Client: What is the target, and where does the binder sit on it?

Consultant: It is a cupin domain-containing protein from Microbacteriaceae, and the sequence may cover just one domain. The site is a patch of strands and neighbouring loops. All structures and binding outcomes discussed here are computed predictions rather than measurements.

Client: Here is the target sequence: MVMVRPALRRFAVADAEIFRGQVLVSPIVGRDDVDSVLMSEVTFTSGARTVWHRHAQEQILVITKGSGIVADRTTEHTVEKGDVVVVPAGDEHWHGAPEGSTMSHLAVLLSTETTLLDEVGQ

And here is the starting minibinder, 75 residues long: SFADEYGGSTDEESKQQVLRSLIAEMKALIELVKKGEATPAQRQHLEVLYDFVADHFADDPKGQAILREVEEALQ

Here is the predicted structure of the unmutated complex.
């Protein structure tokens, strides 16, 4: 059994190719803890977002602070604290905070391949 | 392993850059509140930034100062 306590949680200023703008990441559950599940808290500051991408397995997003957007190719969904989003395997999506918003979410993902796609329009 | 999934920097200068950017945004929102021009969404956004600074920068003097400014503006 692994205990992850909030007082040990820290954030990094993310620089991965999936992100645009200022994005902050706090890893919670990683490969040092378990074999197959990743969990991080991700914070999008004003105007920050991901590119379009997809995962080989389901992803769960749990909105923990503020409000933002989670979008698929057909719909942009406004999301708020307490919302849970399930992104099916293979579904193309992006998420972030519009200008004038901040959003944090947990990202729960199986340890599988992520495919980066095109840029998001305004 | 801390930042391995998404990359990134945990050094103090990177964290100070984040704090400076948050303070700048919070000061702009405080001005709107003081003028009575802040929308409900702008007030909500200021509260979210307040909570983030309180969570991660409560021991930083600049963080403490901006938190007090927000508290005064929202009274």
């Amino acid at each position: 059994m692994v205990m992850v306590r909030p007082a040990l949680r820290r954030f990094a200023v993310a620089d991965a190719e999936i992100f645009r703008g200022q994005v902050l990441v706090s890893p919670i559950v990683g490969r040092d803890d378990v074999d197959s599940v990743l969990m991080s808290e991700v914070t999008f500051t004003s105007g920050a977002r991901t590119v379009w991408h997809r995962h080989a397995q389901e992803q769960i997003l749990v909105i923990t602070k503020g409000s933002g957007i989670v979008a698929d190719r057909t719909t942009e969904h406004t999301v708020e604290k307490g919302d849970v989003v399930v992104v099916p395997a293979g579904d193309e999506h992006w998420h972030g905070a519009p200008e004038g918003s901040t959003m944090s979410h947990l990202a729960v993902l199986l340890s599988t391949e992520t495919t980066l796609l095109d840029e998001v329009g305004q | 392993s801390f930042a391995d999934e998404y990359g990134g920097s945990t050094d103090e200068e990177s964290k100070q850059q984040v704090l400076r950017s948050l303070i700048a945004e919070m000061k702009a929102l405080i001005e709107l509140v003081k003028k009575g021009e802040a929308t409900p969404a702008q007030r909500q956004h200021l509260e979210v930034l307040y909570d983030f600074v309180a969570d991660h920068f409560a021991d930083d003097p600049k963080g403490q100062a901006i938190l007090r400014e927000v508290e005064e503006a929202l009274q």

How do they meet?

Consultant: The binder's opening loop forms backbone hydrogen bonds with target Val13 and Ala16. Its first helix lies against target Phe11, Gln22 and Leu24, while its second reaches target Thr43, Lys65 and Thr102. This design is our initial reference, meaning the best so far, against which a step is judged.

Client: The first step changes Thr10 to Asp in the opening loop and His45 to Asn in the second helix. What happens?

Consultant: Predicted affinity is higher, and both substitutions enter the reference. Asp10 rests against target Ala12, as threonine does. Asn45 keeps histidine's hydrogen bonds to target Gly100 and Thr102, and binder Tyr6 gains a backbone bond to target Asp15. The smaller amide may fit beside the target loop more comfortably, but neither substitution is isolated.

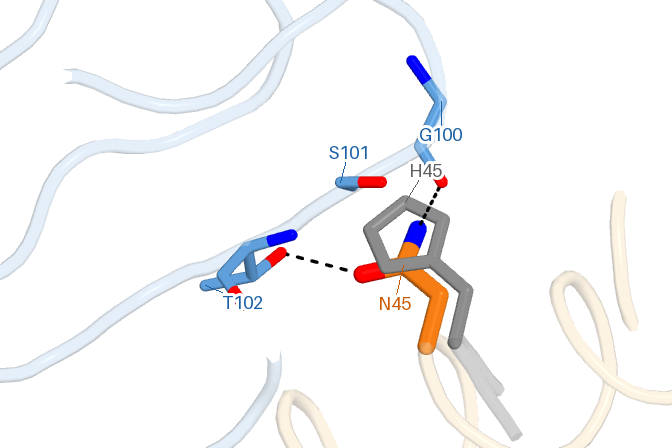
His45 to Asn beside target Gly100, Ser101 and Thr102, with the old side chain gray, the new one orange and target residues blue. Dashes in these pictures mark polar contacts in a single prediction; a bond that most other predictions lack is treated as absent in the text.

Client: What about Leu22 to Phe in the first helix and Val48 to Ala in the second?

Consultant: This design is predicted to bind more tightly and becomes the reference. Leu22 only grazes the target, whereas Phe22 lies against target Leu24 and Thr45, plausibly covering more nonpolar surface. Ala48 keeps target Thr102 and adds Lys65. Its small size may let the helix settle closer, since binder Gln44 gains a hydrogen bond to target Ser67 and binder Asp51 a salt bridge to target Lys81. Binder Ser21 loses its bond to target Gln22.

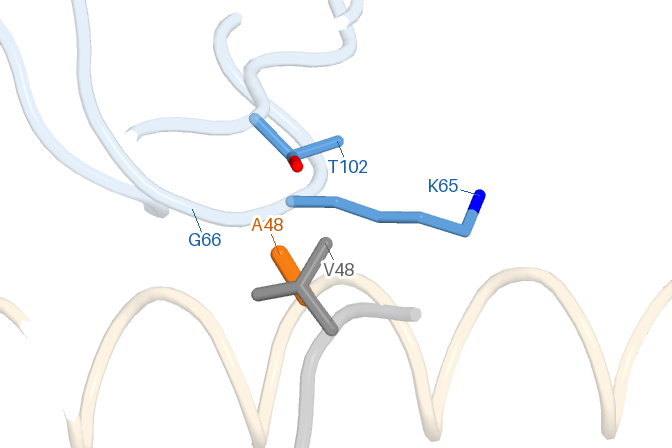
Val48 to Ala, with target Lys65, Gly66 and Thr102.

Client: And Lys34 to Arg in the first helix, with Gln44 to Thr in the second?

Consultant: It ranks about the same, so the reference stays. Neither residue at 34 holds a steady target contact. Thr44 still touches target Gly66 but loses the hydrogen bond to Ser67, suggesting that this bond is dispensable.

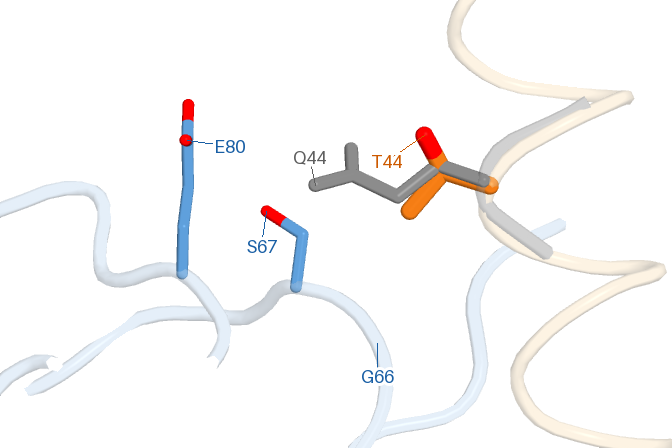
Gln44 to Thr, near target Gly66, Ser67 and Glu80.

Client: How does Phe22 to Trp fare alongside Phe52 to Val in the second helix?

Consultant: Predicted affinity is lower, and neither is kept. Binder Phe52 spans target Phe11, Leu24, Thr43 and Lys65, while valine reaches only Thr43 and Thr102. Trp22 retains its predecessor's partners and adds a hydrogen bond to target Thr45, but binder Val18 loses target Phe11. Lost aromatic coverage at 52 or excess bulk at 22 could be responsible.

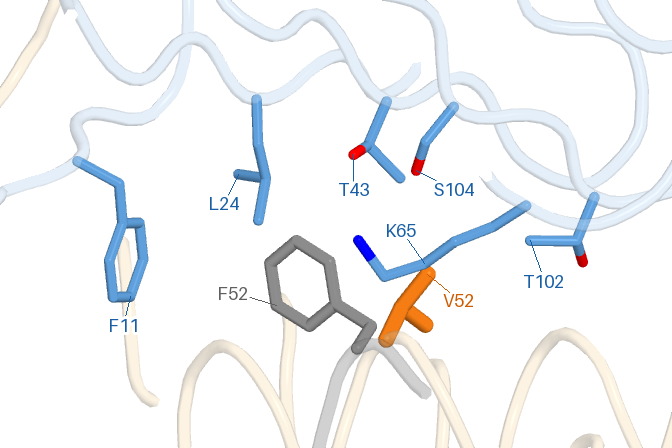
Phe52 to Val, among target Phe11, Leu24, Thr43, Lys65 and Thr102.

Client: What of Glu5 to Pro in the opening loop and Ser14 to Thr in the first helix?

Consultant: Predicted affinity is essentially unchanged, and the reference stands. Proline, like glutamate, only brushes target Ala16. Threonine's extra methyl group may explain its fuller contact with target Val13, but no clear benefit follows.

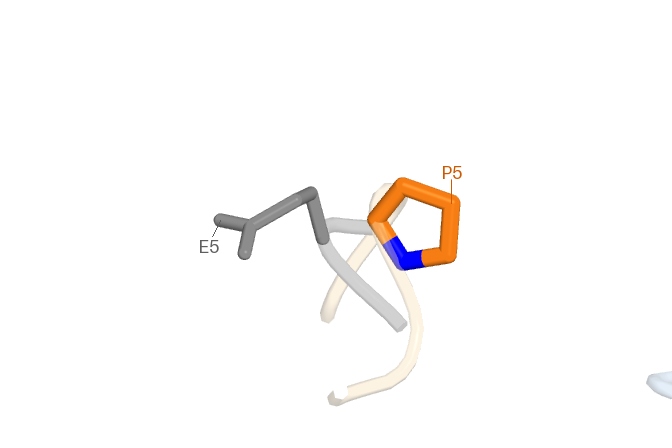
Glu5 to Pro, with no target residue close enough to draw.

Client: Suppose we change Asp4 to Ser in the loop and Lys15 to Gln in the first helix.

Consultant: The design ranks level with the reference and is set aside. Position 4 stays marginal to the interface. Gln15 preserves lysine's contact with target Phe11 and adds a hydrogen bond to its backbone. Such a bond may merely replace one with water.

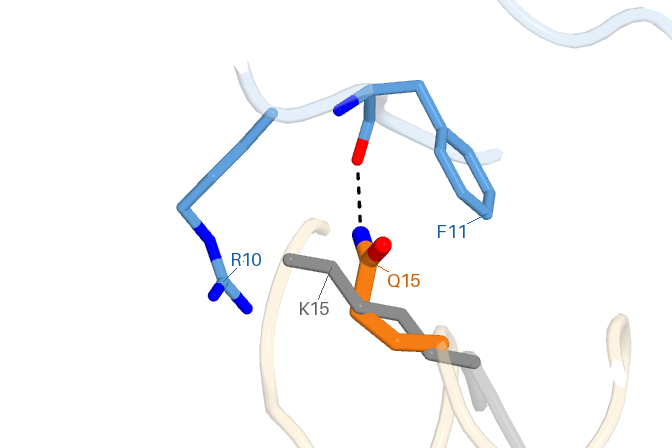
Lys15 to Gln, beside target Arg10 and Phe11.

Client: What do Leu49 to Ile and His56 to Tyr do in the second helix?

Consultant: They leave predicted affinity about where it is, so neither carries forward. Ile49 keeps the contact with target Thr102. His56 touches target Phe11, while Tyr56 also reaches Arg10 and hydrogen bonds to target Arg9, Ser26 and Glu41. The contacts do not explain why this richer network brings no gain.

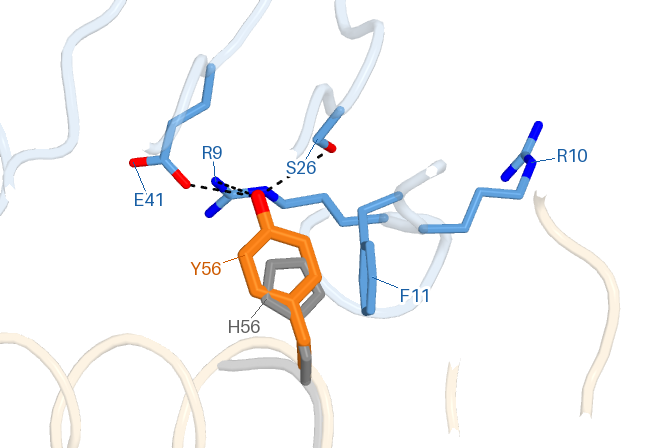
His56 to Tyr, with target Arg9, Arg10, Phe11, Ser26 and Glu41.

Client: And Lys15 to Gln paired with Val70 to Thr in the third helix?

Consultant: This is predicted to bind about as tightly as the reference, which stays. Gln15 again bonds to the backbone of target Phe11, and position 70 has no steady target contact either way. Lysine and glutamine look interchangeable at 15.

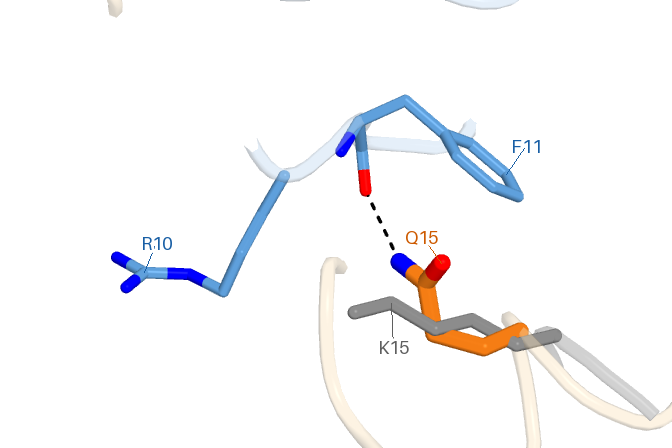
Lys15 to Gln in this pairing, near target Arg10 and Phe11.

Client: How about Ala3 to Gln in the loop and Asp51 to Glu in the second helix?

Consultant: The ranking hardly moves, and the reference holds. Gln3 picks up a contact with target Pro27. Glu51 preserves aspartate's contact with target Lys65 and its salt bridge to Lys81, so either length of acidic side chain seems acceptable beside these flexible lysines.

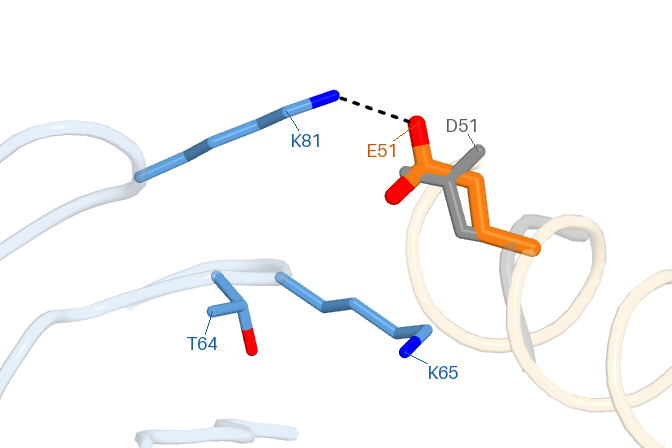
Asp51 to Glu, alongside target Thr64, Lys65 and Lys81.

Client: What follows from Tyr6 to Phe and Ser9 to Asn, both in the opening loop?

Consultant: Predicted affinity is similar, and neither is adopted. Tyr6 makes backbone hydrogen bonds with target Asp15 and Ala16 and lies against Ile18, Phe19 and Val25. Phe6 holds none of these steadily, so they may contribute less than they appear to. Asn9 keeps the bond to target Val13, which involves only backbone atoms.

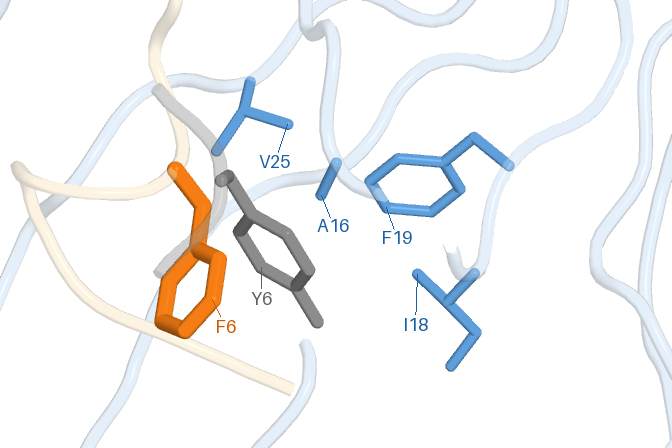
Tyr6 to Phe, with target Ala16, Ile18, Phe19 and Val25.

Client: And Glu5 to Gln with Tyr6 to Ser?

Consultant: That also ranks about even, leaving the reference in place. Ser6 gives up tyrosine's contacts and only skims the surface, but Gln5 now meets target Ile18 and Phe19, and binder Phe2 finds target Val42. The loop may compensate by rearranging.

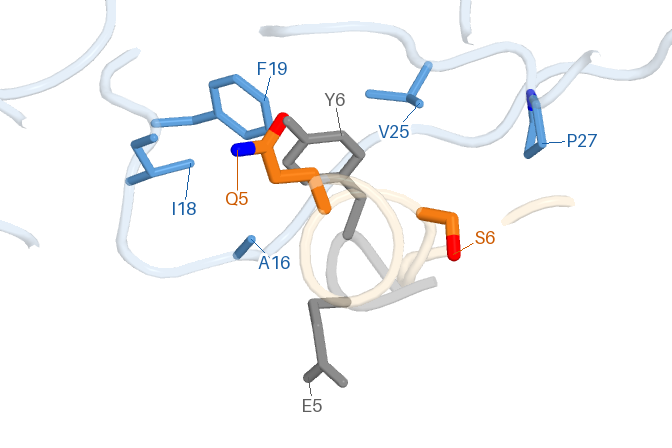
Tyr6 to Ser and Glu5 to Gln, near target Ala16, Ile18, Phe19, Val25 and Pro27.

Client: What about Ser1 to Thr at the chain's start, with Tyr6 to Trp?

Consultant: There is no clear change in predicted affinity, so both are left out. Thr1 loses serine's faint contacts. Trp6 retains target Ala16, Phe19 and Val25 but not Asp15 or Ile18. The larger ring offers no evident advantage.

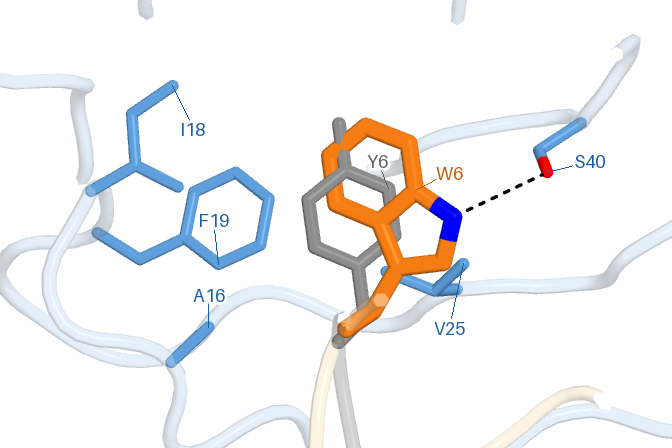
Tyr6 to Trp, beside target Ala16, Ile18, Phe19, Val25 and Ser40.

Client: How does the step with Tyr6 to Glu and Leu49 to Tyr turn out?

Consultant: It is predicted to bind far more weakly and is discarded. Glu6 has no steady contact, and Tyr49 largely loses leucine's hold on target Thr102. Since other designs shed the position 6 contacts harmlessly, that loss alone is a poor explanation. A charge near the target's nonpolar patch, or a ring too bulky for position 49, seems likelier.

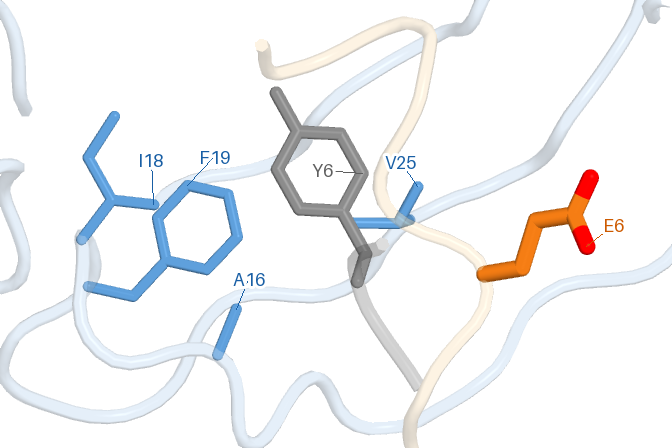
Tyr6 to Glu, with target Ala16, Ile18, Phe19 and Val25.

Client: And Lys15 to Arg with Phe22 to Lys, both in the first helix?

Consultant: The design ranks lower, so the reference remains. Lys22 loses target Leu24 and scarcely reaches Thr45. Arg15 keeps target Phe11 but brings its positive charge close to target Arg10. Lost nonpolar contact, repulsion or both may outweigh the new salt bridges from binder Asp10 and Glu12 to that target arginine.

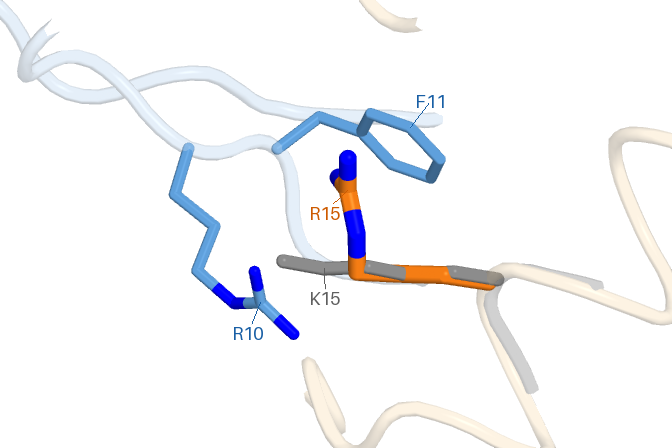
Lys15 to Arg, next to target Arg10 and Phe11.

Client: What happens with Asp4 to Ser and His56 to Phe?

Consultant: Predicted affinity holds roughly steady, as does the reference. Ser4 makes no lasting contact. Phe56 keeps target Phe11 and extends to Arg9, Arg10 and Ser26 without tyrosine's hydrogen bonds. Histidine, tyrosine and phenylalanine all seem to serve, perhaps because each meets target Phe11.

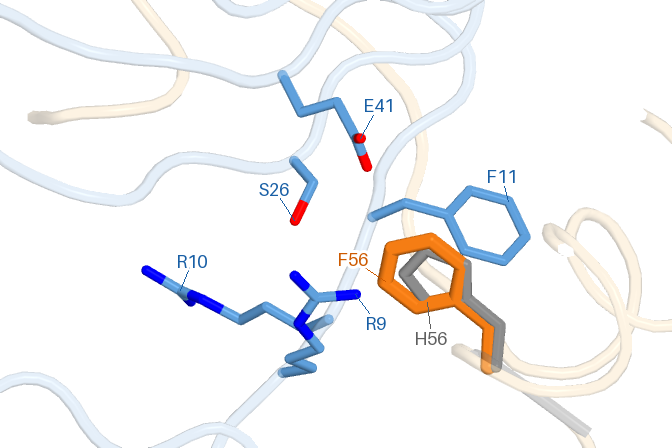
His56 to Phe, among target Arg9, Arg10, Phe11, Ser26 and Glu41.

Client: What about the neighbouring substitutions Gln44 to Tyr and Asn45 to Leu?

Consultant: Predicted affinity is much lower, and both are dropped. Tyr44 loses target Gly66 and Ser67. Leu45 touches target Ser101 and Thr102, but its hydrocarbon side chain cannot reproduce asparagine's hydrogen bonds to Gly100 and Thr102. Because Thr44 gives up the Ser67 bond without apparent cost, suspicion falls on position 45, although tyrosine's bulk may contribute.

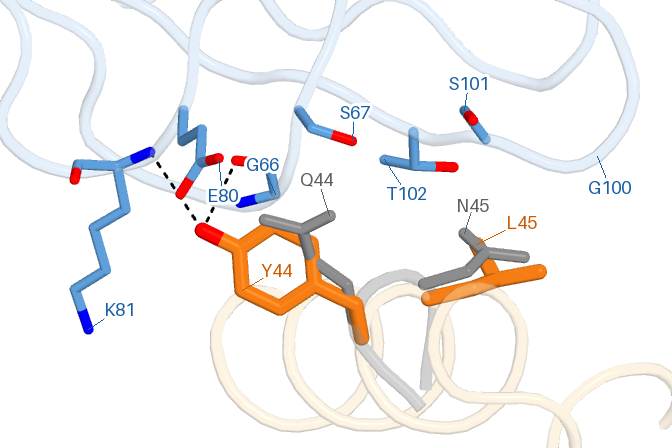
Asn45 to Leu and Gln44 to Tyr, with target Gly66, Ser67, Glu80, Gly100, Ser101 and Thr102.

Client: And Phe2 to Tyr in the loop, together with Phe22 to Trp?

Consultant: This ranks far lower and is not kept. Tyr2 sits more fully against target Leu38, and Trp22 adds target Thr43 to Leu24 and Thr45. However, binder Val18 loses target Phe11, and binder Tyr6 loses target Asp15 and Ile18. The earlier Trp22 design shows the same losses, hinting that the larger ring displaces the binder, though Tyr2 could share the blame.

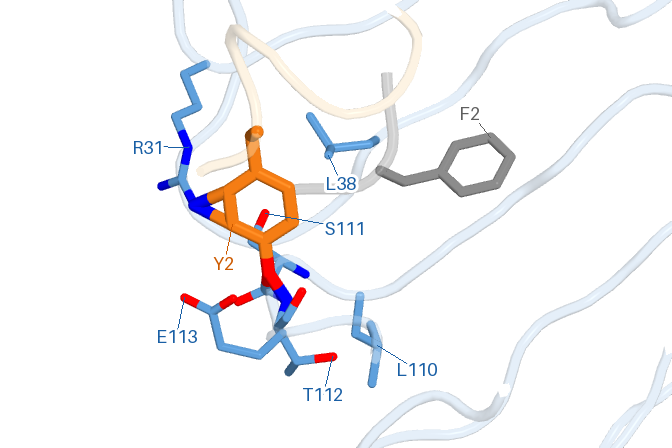
Phe2 to Tyr near target Arg31, Leu38 and Thr112, with the old binder laid onto the new pose.

Client: How do Asn45 to Met and Ala48 to Tyr fare?

Consultant: The pair is predicted to bind much more weakly, so the reference stays. Met45 touches target Thr102 but lacks asparagine's hydrogen bonds. Tyr48 bonds to target Thr43 and Ser104, yet binder Gln44 loses target Gly66 and Ser67, and binder Leu49 loses target Thr102. The ring may prop the helix away just as its polar anchor disappears.

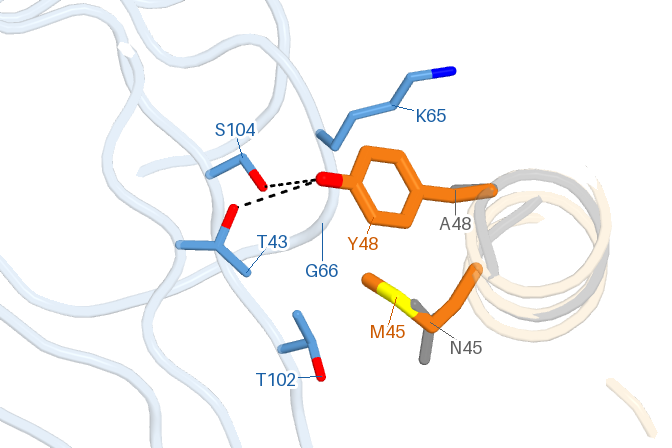
Asn45 to Met and Ala48 to Tyr beside target Thr43, Lys65, Gly66, Thr102 and Ser104, with the old binder laid onto the new pose.

Client: What about Ser1 to Tyr, with Asp55 to Phe in the second helix?

Consultant: Predicted affinity is lower, and neither is retained. Position 1 still only brushes target Arg31. Phe55 meets target Pro6 and Arg9 and removes a negative charge near target Glu41, but sacrifices the salt bridge to target Lys65. That bridge may be worth more than what replaces it.

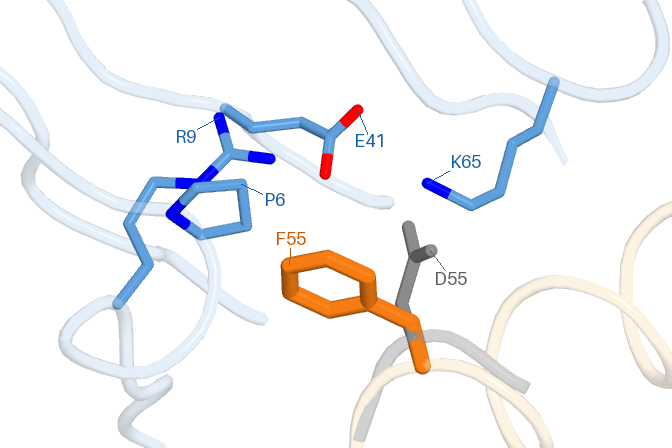
Asp55 to Phe, with target Pro6, Arg9, Glu41 and Lys65.

Client: Which design is best overall?

Consultant: The reference from the second step, carrying Thr10 to Asp, Leu22 to Phe, His45 to Asn and Val48 to Ala. Its predicted affinity is far higher than the starting design's, and its interface is modelled with confidence.

Its sequence is: SFADEYGGSDDEESKQQVLRSFIAEMKALIELVKKGEATPAQRQNLEALYDFVADHFADDPKGQAILREVEEALQ

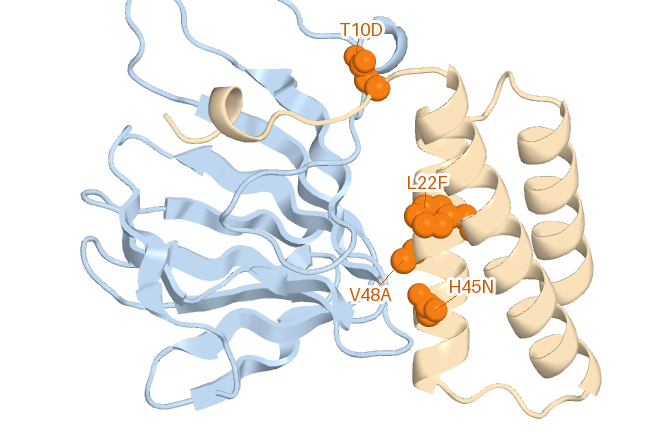
The whole final complex, with the target pale blue, the binder pale orange and side chains that differ from the start as orange spheres.

Client: So what does this target want from a binder?

Consultant: The predictions favor nonpolar coverage of target Phe11, Leu24, Thr43 and Thr45, supplied by binder Val18, Phe22 and Phe52. Along the second helix they favor a compact hydrogen-bonding residue at 45 for target Gly100 and Thr102, a small one at 48, an aliphatic one at 49, and acids at 51 and 55 facing target Lys81 and Lys65. Binder position 56 accepts several rings, and the opening loop tolerates considerable variation.

Because the substitutions come in pairs, individual roles remain inferences. Still, the predictions argue against tryptophan or lysine at 22, nonpolar residues at 45, tyrosine at 48 or 49, a smaller side chain at 52 and removal of the acid at 55. They favor preserving that central fit over adding contacts around its edges.